# An antibody Fv against a bacterial DUF7000 protein

The surface this antibody covers is rich in lysine and arginine. One side is a helix studded with positive charges, and the other is a patchwork of loops, strands and another helical stretch. The target is a bacterial DUF7000 domain-containing protein, possibly just one domain of it. All structures and effects on binding described here come from prediction, not from experiments at the bench.

Target sequence: MDSMNDLIREYTNQLNTGRIQEAYRGIMSFMSDLRTYLTERYPNYVTGSLYFGYMDMTYFAFSPTALRDRKLKIAIVYLHKESRFEVWLGAINRKVQAKYIEFFRLKNIGQYKLSQVSPGVDSILESILSDRPDFDNPEELKKEIERKTIEFAESVTLMLNR

Starting Fv: VH: EVKLEESGGGLVQPGGSMKLSCVASGFFSRDYAINWVRQSPEKGLEWVAEIAVWEEGSVTYYAESVKGRFTISSDKSKRSVYLQMNNLRAEDTGIYFCSLDLDYFQYWGQGTLVTVSS VL: QAVVTQESALTTSPGETVTLTCRSSTGAVTKGNYANWVQEKPDHLFTGLIGGISNRFPGVPARFSGSLIGDKAALTITGAQTDDEAIYFCALYYDNPTVFGGGTKLTVL

This is the structural model for those sequences.
């Protein structure tokens, strides 16, 4: 239907004013600053490098060290199309994902979203950190994400230890 | 095109040591698990060890029959996993396979034979 | 330690439907045990068939299907072919270890 040349022409047209590039740099700068901020404040957490993505999602791991022995990891995710920050509990592979989905199915997970094993779904539990992030107020946005991420990590850890 | 290649097997005397290698290619995931599984006529297929490799580090797991004698490690830059086997016993004889565990547990190497005999 | 039990041998004929089973000593097989089925052909040629109970790997013929039947994982071959003669292993995940069954030798006559 659409040729590759048609798709690239649209891509090029969207870039003409520089506004998309400026927004993208702003998002990456915020995520980089957030990553540094969290790394300095939480020595008991392991922080991964920033995965930029292909304008689908951008994320980095931010996980209590204790989750590693369970083959689990927590990541902070920005969903570009949704313009939303989320925190995800994930696993190293599909076997571990399936085990913990079954585990959490039997728990009171409150407002958290329980995932299903399916193509393209890598999470076990998800929570919204910021549904309409205010990038013009980055210090408050960082604090909101920090607070909700720590609440999520502590809740998950508590549920896993029972 | 996921490919796994084991190497390093051979003949060794009881009490000896040997290091096996597994090179995994044809995938792009930053996080993965690799398992060692051995096959013998007496015991069939037996899981031996696993390494879960994250960008931030790795975690290892061992079967009770090899714990304390075998050590699994990785070199992420080479997509390689190693199994150091010490204090080998006759019961460790078998064909050793590595298997890559991404989304599905489908990929097996060709195996490398380890024979522990005096 | 958990024990995974399979039929030691089964015989079928071309065109027949045959079901291999995989039993856990710890109780009913669940989705968390992530049952895998692997085919072994000579010489030690292992090929994955099914992961996560029912997910057929790419390139595996549609005649192979996986399911839970009662307390067991099952591999069903619908319309067996002579080339299906092989040893079939199941594997169950117990949060380390993974435990393999003894394998089922399938003969197709």
């Amino acid at each position: 239907m659409d040729s590759m040349n048609d798709l690239i022409r649209e891509y090029t047209n969207q870039l003409n004013t520089g506004r998309i590039q400026e927004a993208y740099r702003g998002i990456m700068s915020f995520m980089s600053d957030l990553r540094t901020y969290l790394t300095e404040r939480y020595p008991n957490y392991v922080t991964g490098s920033l995965y930029f993505g292909y304008m689908d999602m951008t994320y980095f791991a931010f996980s209590p060290t204790a989750l590693r022995d369970r083959k689990l990891k927590i990541a902070i995710v920005y969903l570009h199309k949704e313009s939303r920050f989320e925190v995800w509990l994930g696993a190293i592979n599909r076997k571990v994902q399936a085990k913990y989905i079954e585990f959490f199915r039997l728990k009171n997970i409150g407002q958290y979203k329980l995932s299903q094993v399916s193509p393209g779904v890598d999470s076990i539990l998800e929570s919204i950190l910021s549904d309409r992030p205010d990038f013009d107020n980055p210090e408050e946005l960082k604090k909101e994400i920090e607070r909700k991420t720590i609440e999520f990590a502590e809740s998950v850890t508590l549920m896993l230890n029972r | 095109e996921v490919k796994l290649e084991e190497s390093g097997g051979g003949l060794v005397q009881p009490g000896g040591s040997m290091k096996l290698s597994c090179v995994a290619s044809g995938f792009f995931s930053r996080d993965y698990a690799i398992n060692w599984v051995r096959q013998s006529p007496e015991k069939g297929l037996e899981w031996v060890a696993e390494i879960a490799v994250w960008e931030e580090g790795s975690v290892t797991y061992y079967a009770e029959s090899v714990k304390g004698r075998f050590t699994i490690s990785s070199d992420k830059s080479k997509r390689s996993v190693y199994l150091q086997m010490n204090n080998l016993r006759a019961e460790d004889t078998g064909i050793y396979f590595c298997s890559l565990d991404l989304d599905y547990f489908q990929y097996w190497g060709q195996g490398t034979l380890v024979t522990v005999s005096s | 330690q958990a024990v995974v039990t399979q039929e030691s041998a089964l015989t079928t004929s071309p065109g027949e439907t045959v079901t291999l089973t995989c039993r856990s000593s710890t109780g009913a097989v669940t989705k968390g045990n992530y049952a895998n089925w692997v085919q072994e052909k000579p010489d030690h040629l292992f090929t994955g068939l099914i992961g996560g109970i029912s997910n057929r790997f790419p390139g595996v013929p549609a005649r192979f299907s996986g399911s839970l039947i009662g307390d067991k994982a099952a591999l069903t071959i619908t319309g067996a072919q002579t080339d299906d003669e092989a040893i079939y292993f199941c594997a169950l995940y117990y949060d380390n270890p993974t435990v393999f069954g003894g394998g089922t030798k399938l003969t197709v006559l």

Numbering runs sequentially along each chain instead of following an antibody scheme. Binder residues carry the prefix VH or VL, and residues without a prefix belong to the target.

At the outset, CDR-H1 and CDR-H2 of VH cover the patch around Arg68, Lys71, Lys73 and Ile92, reaching out to Ser49. CDR-H3 and the VL loops face the helix bearing Arg94, Lys95, Lys99 and Glu102. Each mutant is made from, and compared with, the current lead, which is initially the starting Fv.

## Around Lys71 and Lys95

The first mutant is VH Glu50→Leu, in CDR-H2, where the glutamate forms a salt bridge with Lys71. It is predicted to bind far worse and is set aside. The model cannot place this mutant on the target with confidence, so its contacts are unknown. Leucine cannot pair with a lysine's charge, and the lost salt bridge is the likely cause.

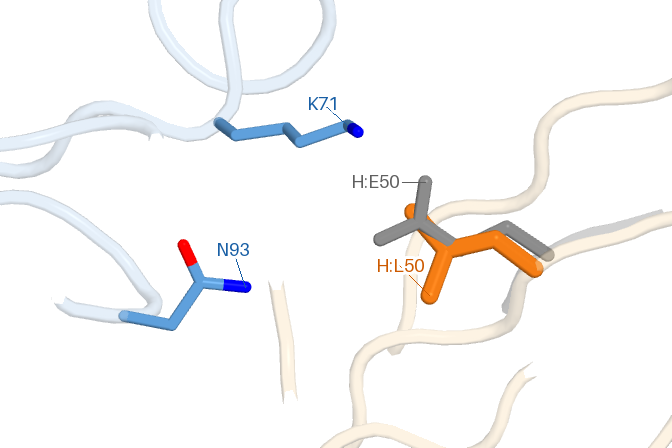
VH Glu50→Leu laid onto the earlier pose near Lys71 and Asn93, with the old side chain gray, the new one orange and target residues blue. Dashes in these pictures mark polar contacts in a single prediction; some don't hold up in repeat predictions, and the text doesn't count them.

In CDR-L3, VL Tyr93→Phe removes the hydroxyl from a ring that lies against Lys95 and Val96. Predicted binding is about the same, and the lead keeps its tyrosine. Phenylalanine retains both contacts and also reaches Lys99, which suggests that the ring does the packing and the hydroxyl adds little.

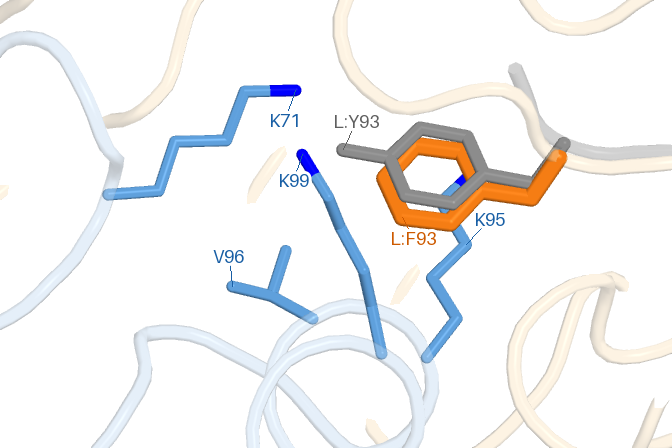
VL Tyr93→Phe with Lys71, Lys95, Val96 and Lys99.

## The helix face and the Ile92 patch

The next mutant combines VH Leu102→Tyr in CDR-H3 with VL Gly32→Leu in CDR-L1. The leucine only grazes Asn93 and Arg94, while the glycine is in faint contact with Ala98, Lys99 and Glu102. The pair is expected to enhance affinity, and this mutant becomes the current lead.

VH Tyr102 still makes only glancing contacts, but VL Leu32 now rests on Glu102. Its neighbor VL Lys31 gains a salt bridge to Glu102, although it also comes near the like charge of Arg105. Small packing contacts shift in CDR-H1 and CDR-H2 as well. Closer coverage of the helix is a plausible explanation, but neither substitution can be credited alone.

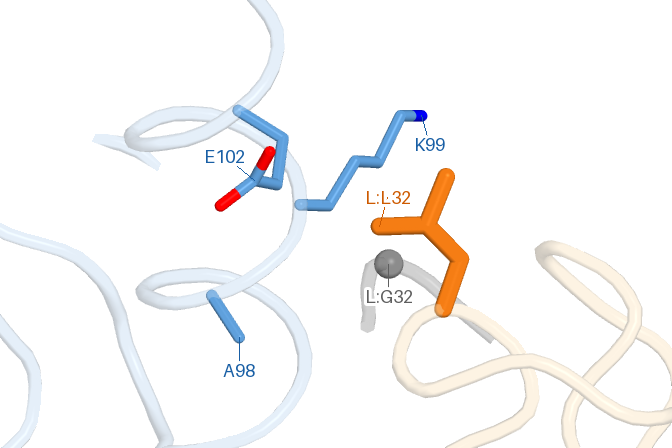
VL Gly32→Leu with Ala98, Lys99 and Glu102.

VL Tyr93→Phe is now tested in the new lead, where the tyrosine packs against Lys95 alone. No real change in affinity is expected, so tyrosine stays. Phenylalanine makes the same contact, again implying that the hydroxyl is dispensable.

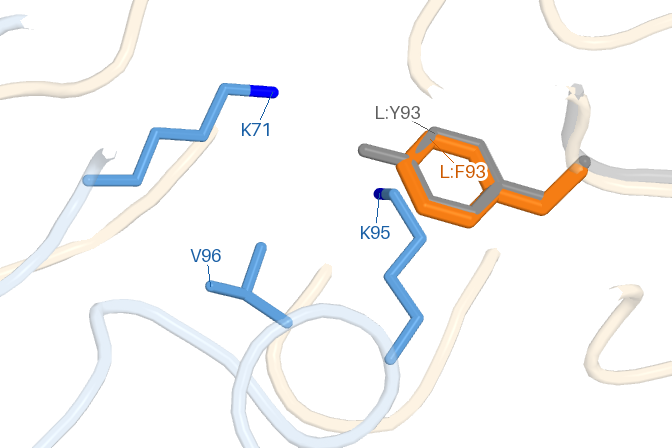
VL Tyr93→Phe with Lys71, Lys95 and Val96.

VH Trp54→Phe alters the CDR-H2 residue that spans Arg68, Lys71, Leu72, Lys73 and Ile92. This mutant is predicted to bind better and takes over as the current lead. Phenylalanine keeps all those partners except Leu72, and VH Ala52 now settles against Lys71. Lysine and arginine have long hydrocarbon stems that pack well on aromatic rings. Here the single ring probably still covers them while fitting more comfortably than the bulkier indole.

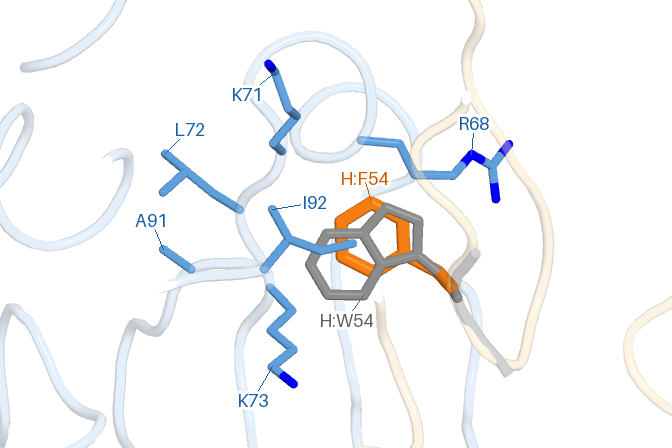
VH Trp54→Phe among Arg68, Lys71, Leu72, Lys73, Ala91 and Ile92.

## Beside Lys73 and Arg94

VH Asp31→Tyr in CDR-H1 comes together with VL Tyr34→Gln in CDR-L1. The aspartate forms a salt bridge with Lys73 and touches Ile92, and the tyrosine lies across Arg94 and Lys95. The model predicts worse binding, so neither is kept.

VH Tyr31 still touches both partners but cannot form the salt bridge. VL Gln34 packs on Lys95 and hydrogen-bonds to its backbone, yet leaves Arg94. VH Arg30 also loses a hydrogen bond to Ser49, and VH Phe54 loses contact with Lys73. Either substitution could be responsible.

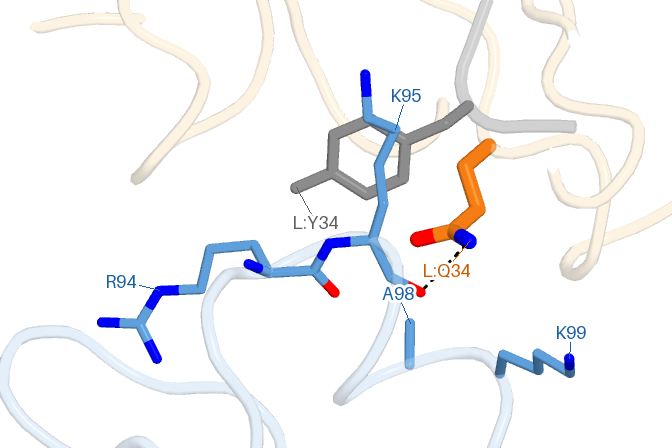
VL Tyr34→Gln with Arg94, Lys95, Ala98 and Lys99.

Another mutant pairs VH Val53→Ile in CDR-H2 with VH Tyr102→Leu, which restores the starting residue. The valine just brushes Ile92, and the tyrosine has no stable contact in the current lead. Together they are expected to reduce affinity, and the lead stands. Both new side chains remain marginal to the interface, while VH Arg30 trades a hydrogen bond to Ser49 for simple packing and VH Asp31 packs less closely on Lys73. These contacts do not clearly explain the result or assign it to one substitution.

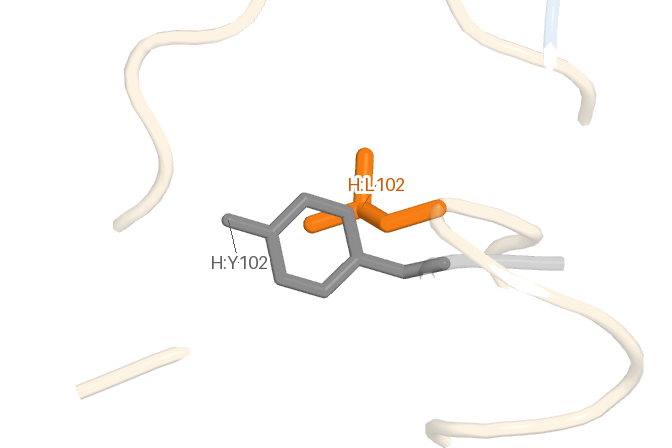
VH Tyr102→Leu, with no target residue near enough to be drawn.

VL Tyr34→Leu, made alone, replaces the ring that covers Arg94 and Lys95. It is predicted to bind worse and is dropped. Leucine holds on to Lys95 only, and VL Lys31 loses its salt bridge with Glu102. The broad tyrosine may both cover the helix and help position the rest of CDR-L1.

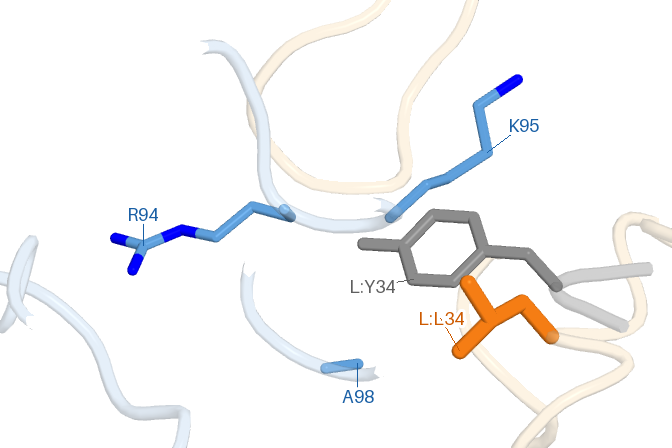
VL Tyr34→Leu with Arg94, Lys95 and Ala98.

## CDR-H3 against the helix

VH Asp103→Met changes the residue that forms a salt bridge with Arg94. A large reduction in affinity is expected, and the aspartate stays. Methionine scarcely reaches the arginine, and a new contact between VL Leu32 and Lys99 does not compensate. Arg94 appears to need a negatively charged partner here.

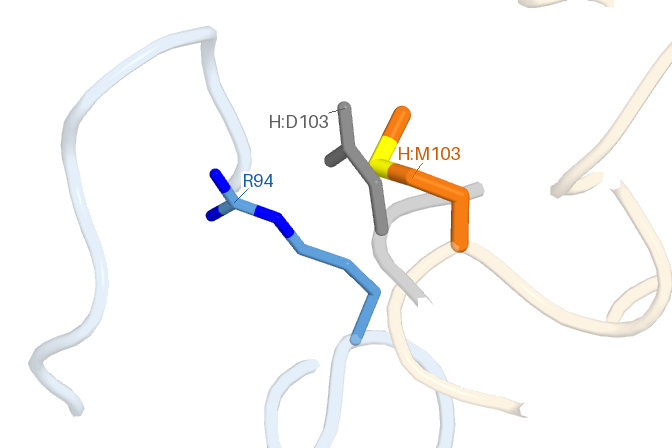
VH Asp103→Met beside Arg94.

Next, VH Phe105→Tyr accompanies VL Tyr34→Leu. The phenylalanine has no lasting contact with the target, whereas the tyrosine covers Arg94 and Lys95. This mutant is predicted to bind about as well as the current lead, which remains in place.

VH Tyr105 makes no steady contact either, and VL Leu34 again touches only Lys95. VL Leu32 gains Lys99, but the VL Lys31 salt bridge and some CDR-H1 contacts are lost. Since VL Tyr34→Leu alone is unfavorable, VH Tyr105 may offset it indirectly, though the contacts do not show how.

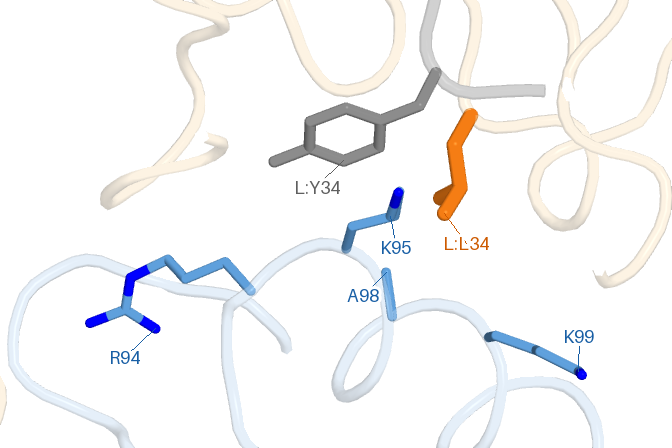
VL Tyr34→Leu with Arg94, Lys95, Ala98 and Lys99.

VH Tyr104→Trp is also tried with VL Tyr34→Leu. Both tyrosines pack against Arg94, and the VL one reaches Lys95 too. The combination is expected to reduce affinity and is not adopted. Tryptophan spans Arg94 and Lys95, but the leucine touches only Lys95 and the VL Lys31 salt bridge is again missing. The result resembles that of the leucine alone, so the larger ring shows no sign of rescuing it.

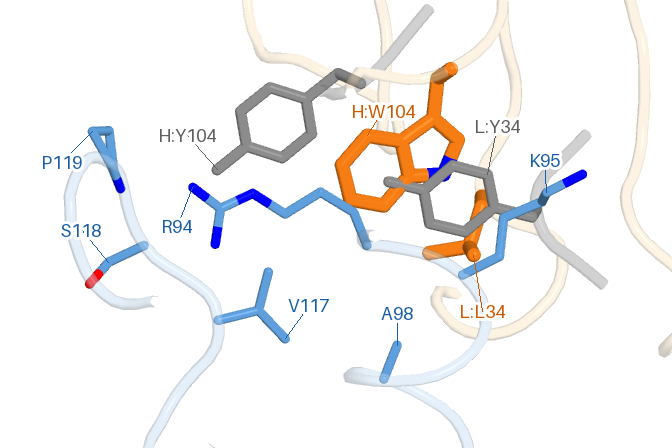
VH Tyr104→Trp and VL Tyr34→Leu with Arg94, Lys95, Ala98 and the Val117–Pro119 loop.

A further mutant joins VH Tyr104→Trp to VH Arg30→Gly in CDR-H1. The tyrosine rests on Arg94, while the arginine hydrogen-bonds to the side chain and backbone of Ser49 and packs on Tyr51. Worse binding is predicted, leaving the lead unchanged. Glycine makes none of the arginine's contacts, and tryptophan sits on Lys95 instead of Arg94. Losing the hold on the Ser49 loop is a plausible cost, but the two effects cannot be separated.

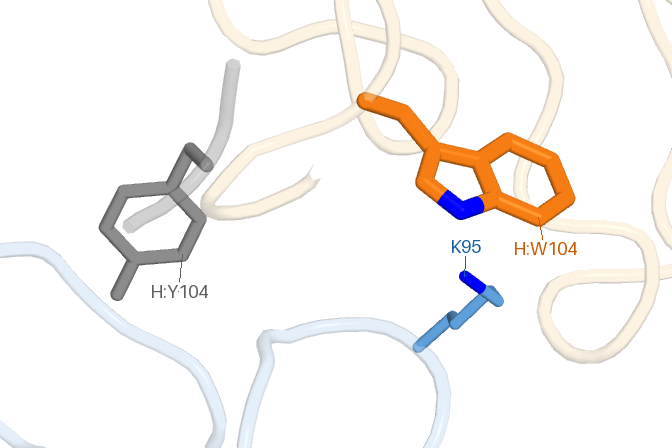
VH Tyr104→Trp near Lys95, with the old binder laid onto the new pose.

## The Arg68 side and the helix partners

VH Ser58→Gly removes a CDR-H2 side chain that only skims Arg68. The substitution is expected to reduce affinity, so serine is retained. Glycine has no stable contact, and VL Leu32 picks up Lys99. These small changes explain little, though glycine may make the loop too flexible.

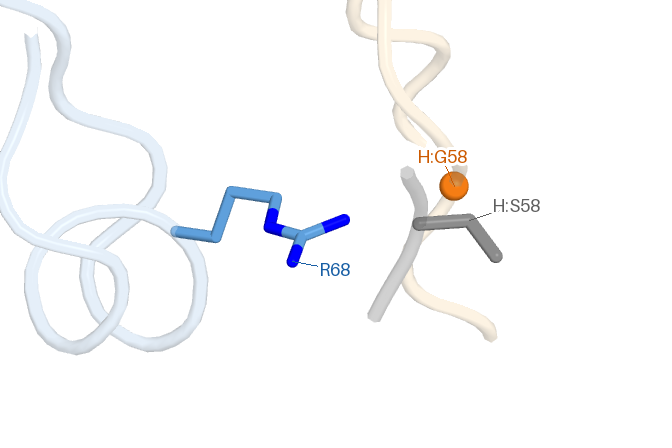
VH Ser58→Gly near Arg68.

With VH Asp103→Gly, the salt-bridge partner of Arg94 loses its whole side chain. The mutant is predicted to bind worse and is discarded. Glycine makes no steady contact, and VH Arg30 loses a hydrogen bond to Ser49. Both replacements of this aspartate remove the charge and both fare worse, supporting a role for the salt bridge. The contacts do not reveal why methionine costs more.

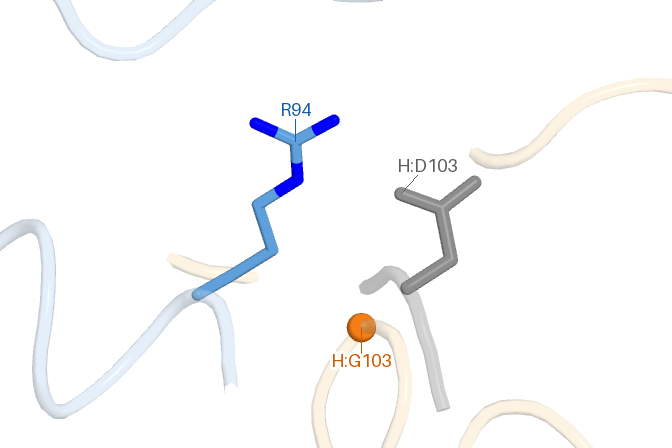
VH Asp103→Gly beside Arg94.

VL Tyr34→Met is combined with VL Asn96→Lys in CDR-L3. The tyrosine packs on Arg94 and Lys95, and the asparagine hydrogen-bonds to Lys71. Reduced affinity is expected, and the lead is kept.

Methionine preserves both packing contacts and adds Ala98, yet the VL Lys31 salt bridge disappears, as it does with leucine at this position. VL Lys96 has no stable contact, perhaps because Lys71 repels it. Either change may contribute.

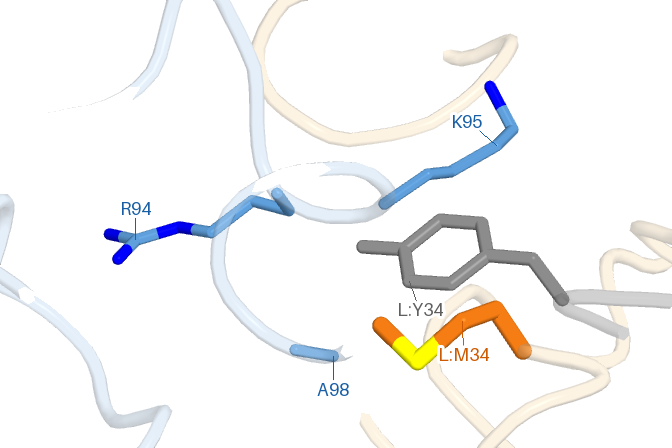
VL Tyr34→Met with Arg94, Lys95 and Ala98.

VH Phe54→Val replaces the ring that sits among Arg68, Lys71, Lys73 and Ile92. This mutant is predicted to bind far worse, and phenylalanine remains. Valine merely grazes Arg68 and Ile92 and misses both lysines, and the distant VL Lys31 salt bridge is lost too. Among the three residues tried, tryptophan seems somewhat too large and valine much too small.

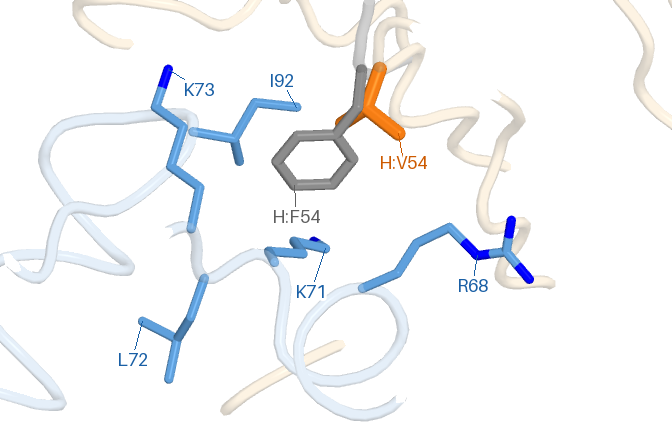
VH Phe54→Val among Arg68, Lys71, Leu72, Lys73 and Ile92.

VH Tyr104→Trp is next paired with VL Tyr93→Glu, replacing rings that pack on Arg94 and Lys95, respectively. The pair is expected to reduce affinity and is not carried forward.

Glutamate forms a salt bridge with Lys95, and tryptophan covers Arg94, Lys95 and Ala98. VL Tyr34 gains a hydrogen bond to the Lys99 backbone but loses Arg94. Lys95 already pairs with VH Asp101, so a second acid may not repay the loss of a ring. The tryptophan could also be responsible: every mutant containing it is predicted to bind worse, although it is never tested alone.

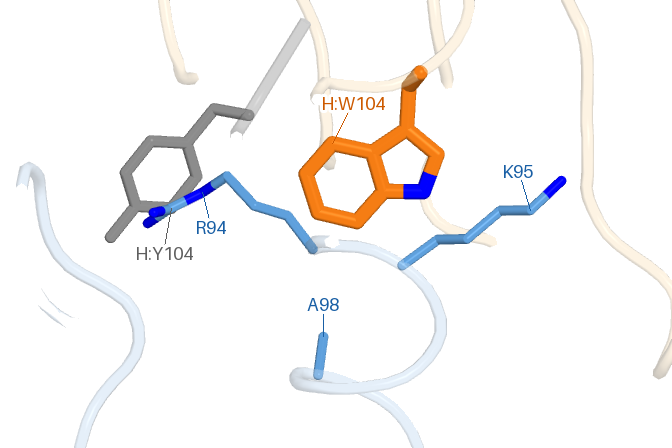
VH Tyr104→Trp with Arg94, Lys95 and Ala98, with the old binder laid onto the new pose.

## The whole interface

The best design carries VH Trp54→Phe, VH Leu102→Tyr and VL Gly32→Leu. It is predicted to bind far better than the starting Fv, and its interface is modelled with confidence.

Final Fv: VH: EVKLEESGGGLVQPGGSMKLSCVASGFFSRDYAINWVRQSPEKGLEWVAEIAVFEEGSVTYYAESVKGRFTISSDKSKRSVYLQMNNLRAEDTGIYFCSLDYDYFQYWGQGTLVTVSS VL: QAVVTQESALTTSPGETVTLTCRSSTGAVTKLNYANWVQEKPDHLFTGLIGGISNRFPGVPARFSGSLIGDKAALTITGAQTDDEAIYFCALYYDNPTVFGGGTKLTVL

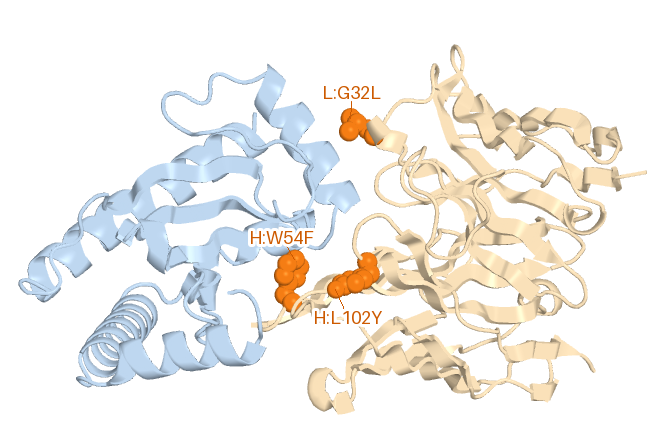
The final complex, with the target pale blue, the binder pale orange and side chains that differ from the start as orange spheres.

The predictions favor acids facing the target's basic residues. The clearest cases are VH Glu50 opposite Lys71 and VH Asp103 opposite Arg94. VH Asp31, VH Asp101 and VL Asp95 likewise pair with Lys73, Lys95 and Lys99, though none is tested alone.

They also favor aromatic rings of suitable size against those long side chains: phenylalanine at VH 54, tyrosine at VL 34, and tyrosine or phenylalanine at VL 93. At the edges, the best design has VH Arg30 and VH Glu55 hydrogen-bonding to Ser49, and VL Lys31 and VL Leu32 meeting Glu102. Leucine at VL 32 is favored together with tyrosine at VH 102.

The predictions argue against neutralizing the key acids, shrinking VH 54 to valine or placing glycine at VH 58. With less certainty, they discourage tryptophan at VH 104, a lysine facing Lys71, and trading the ring on Lys95 for an extra acid.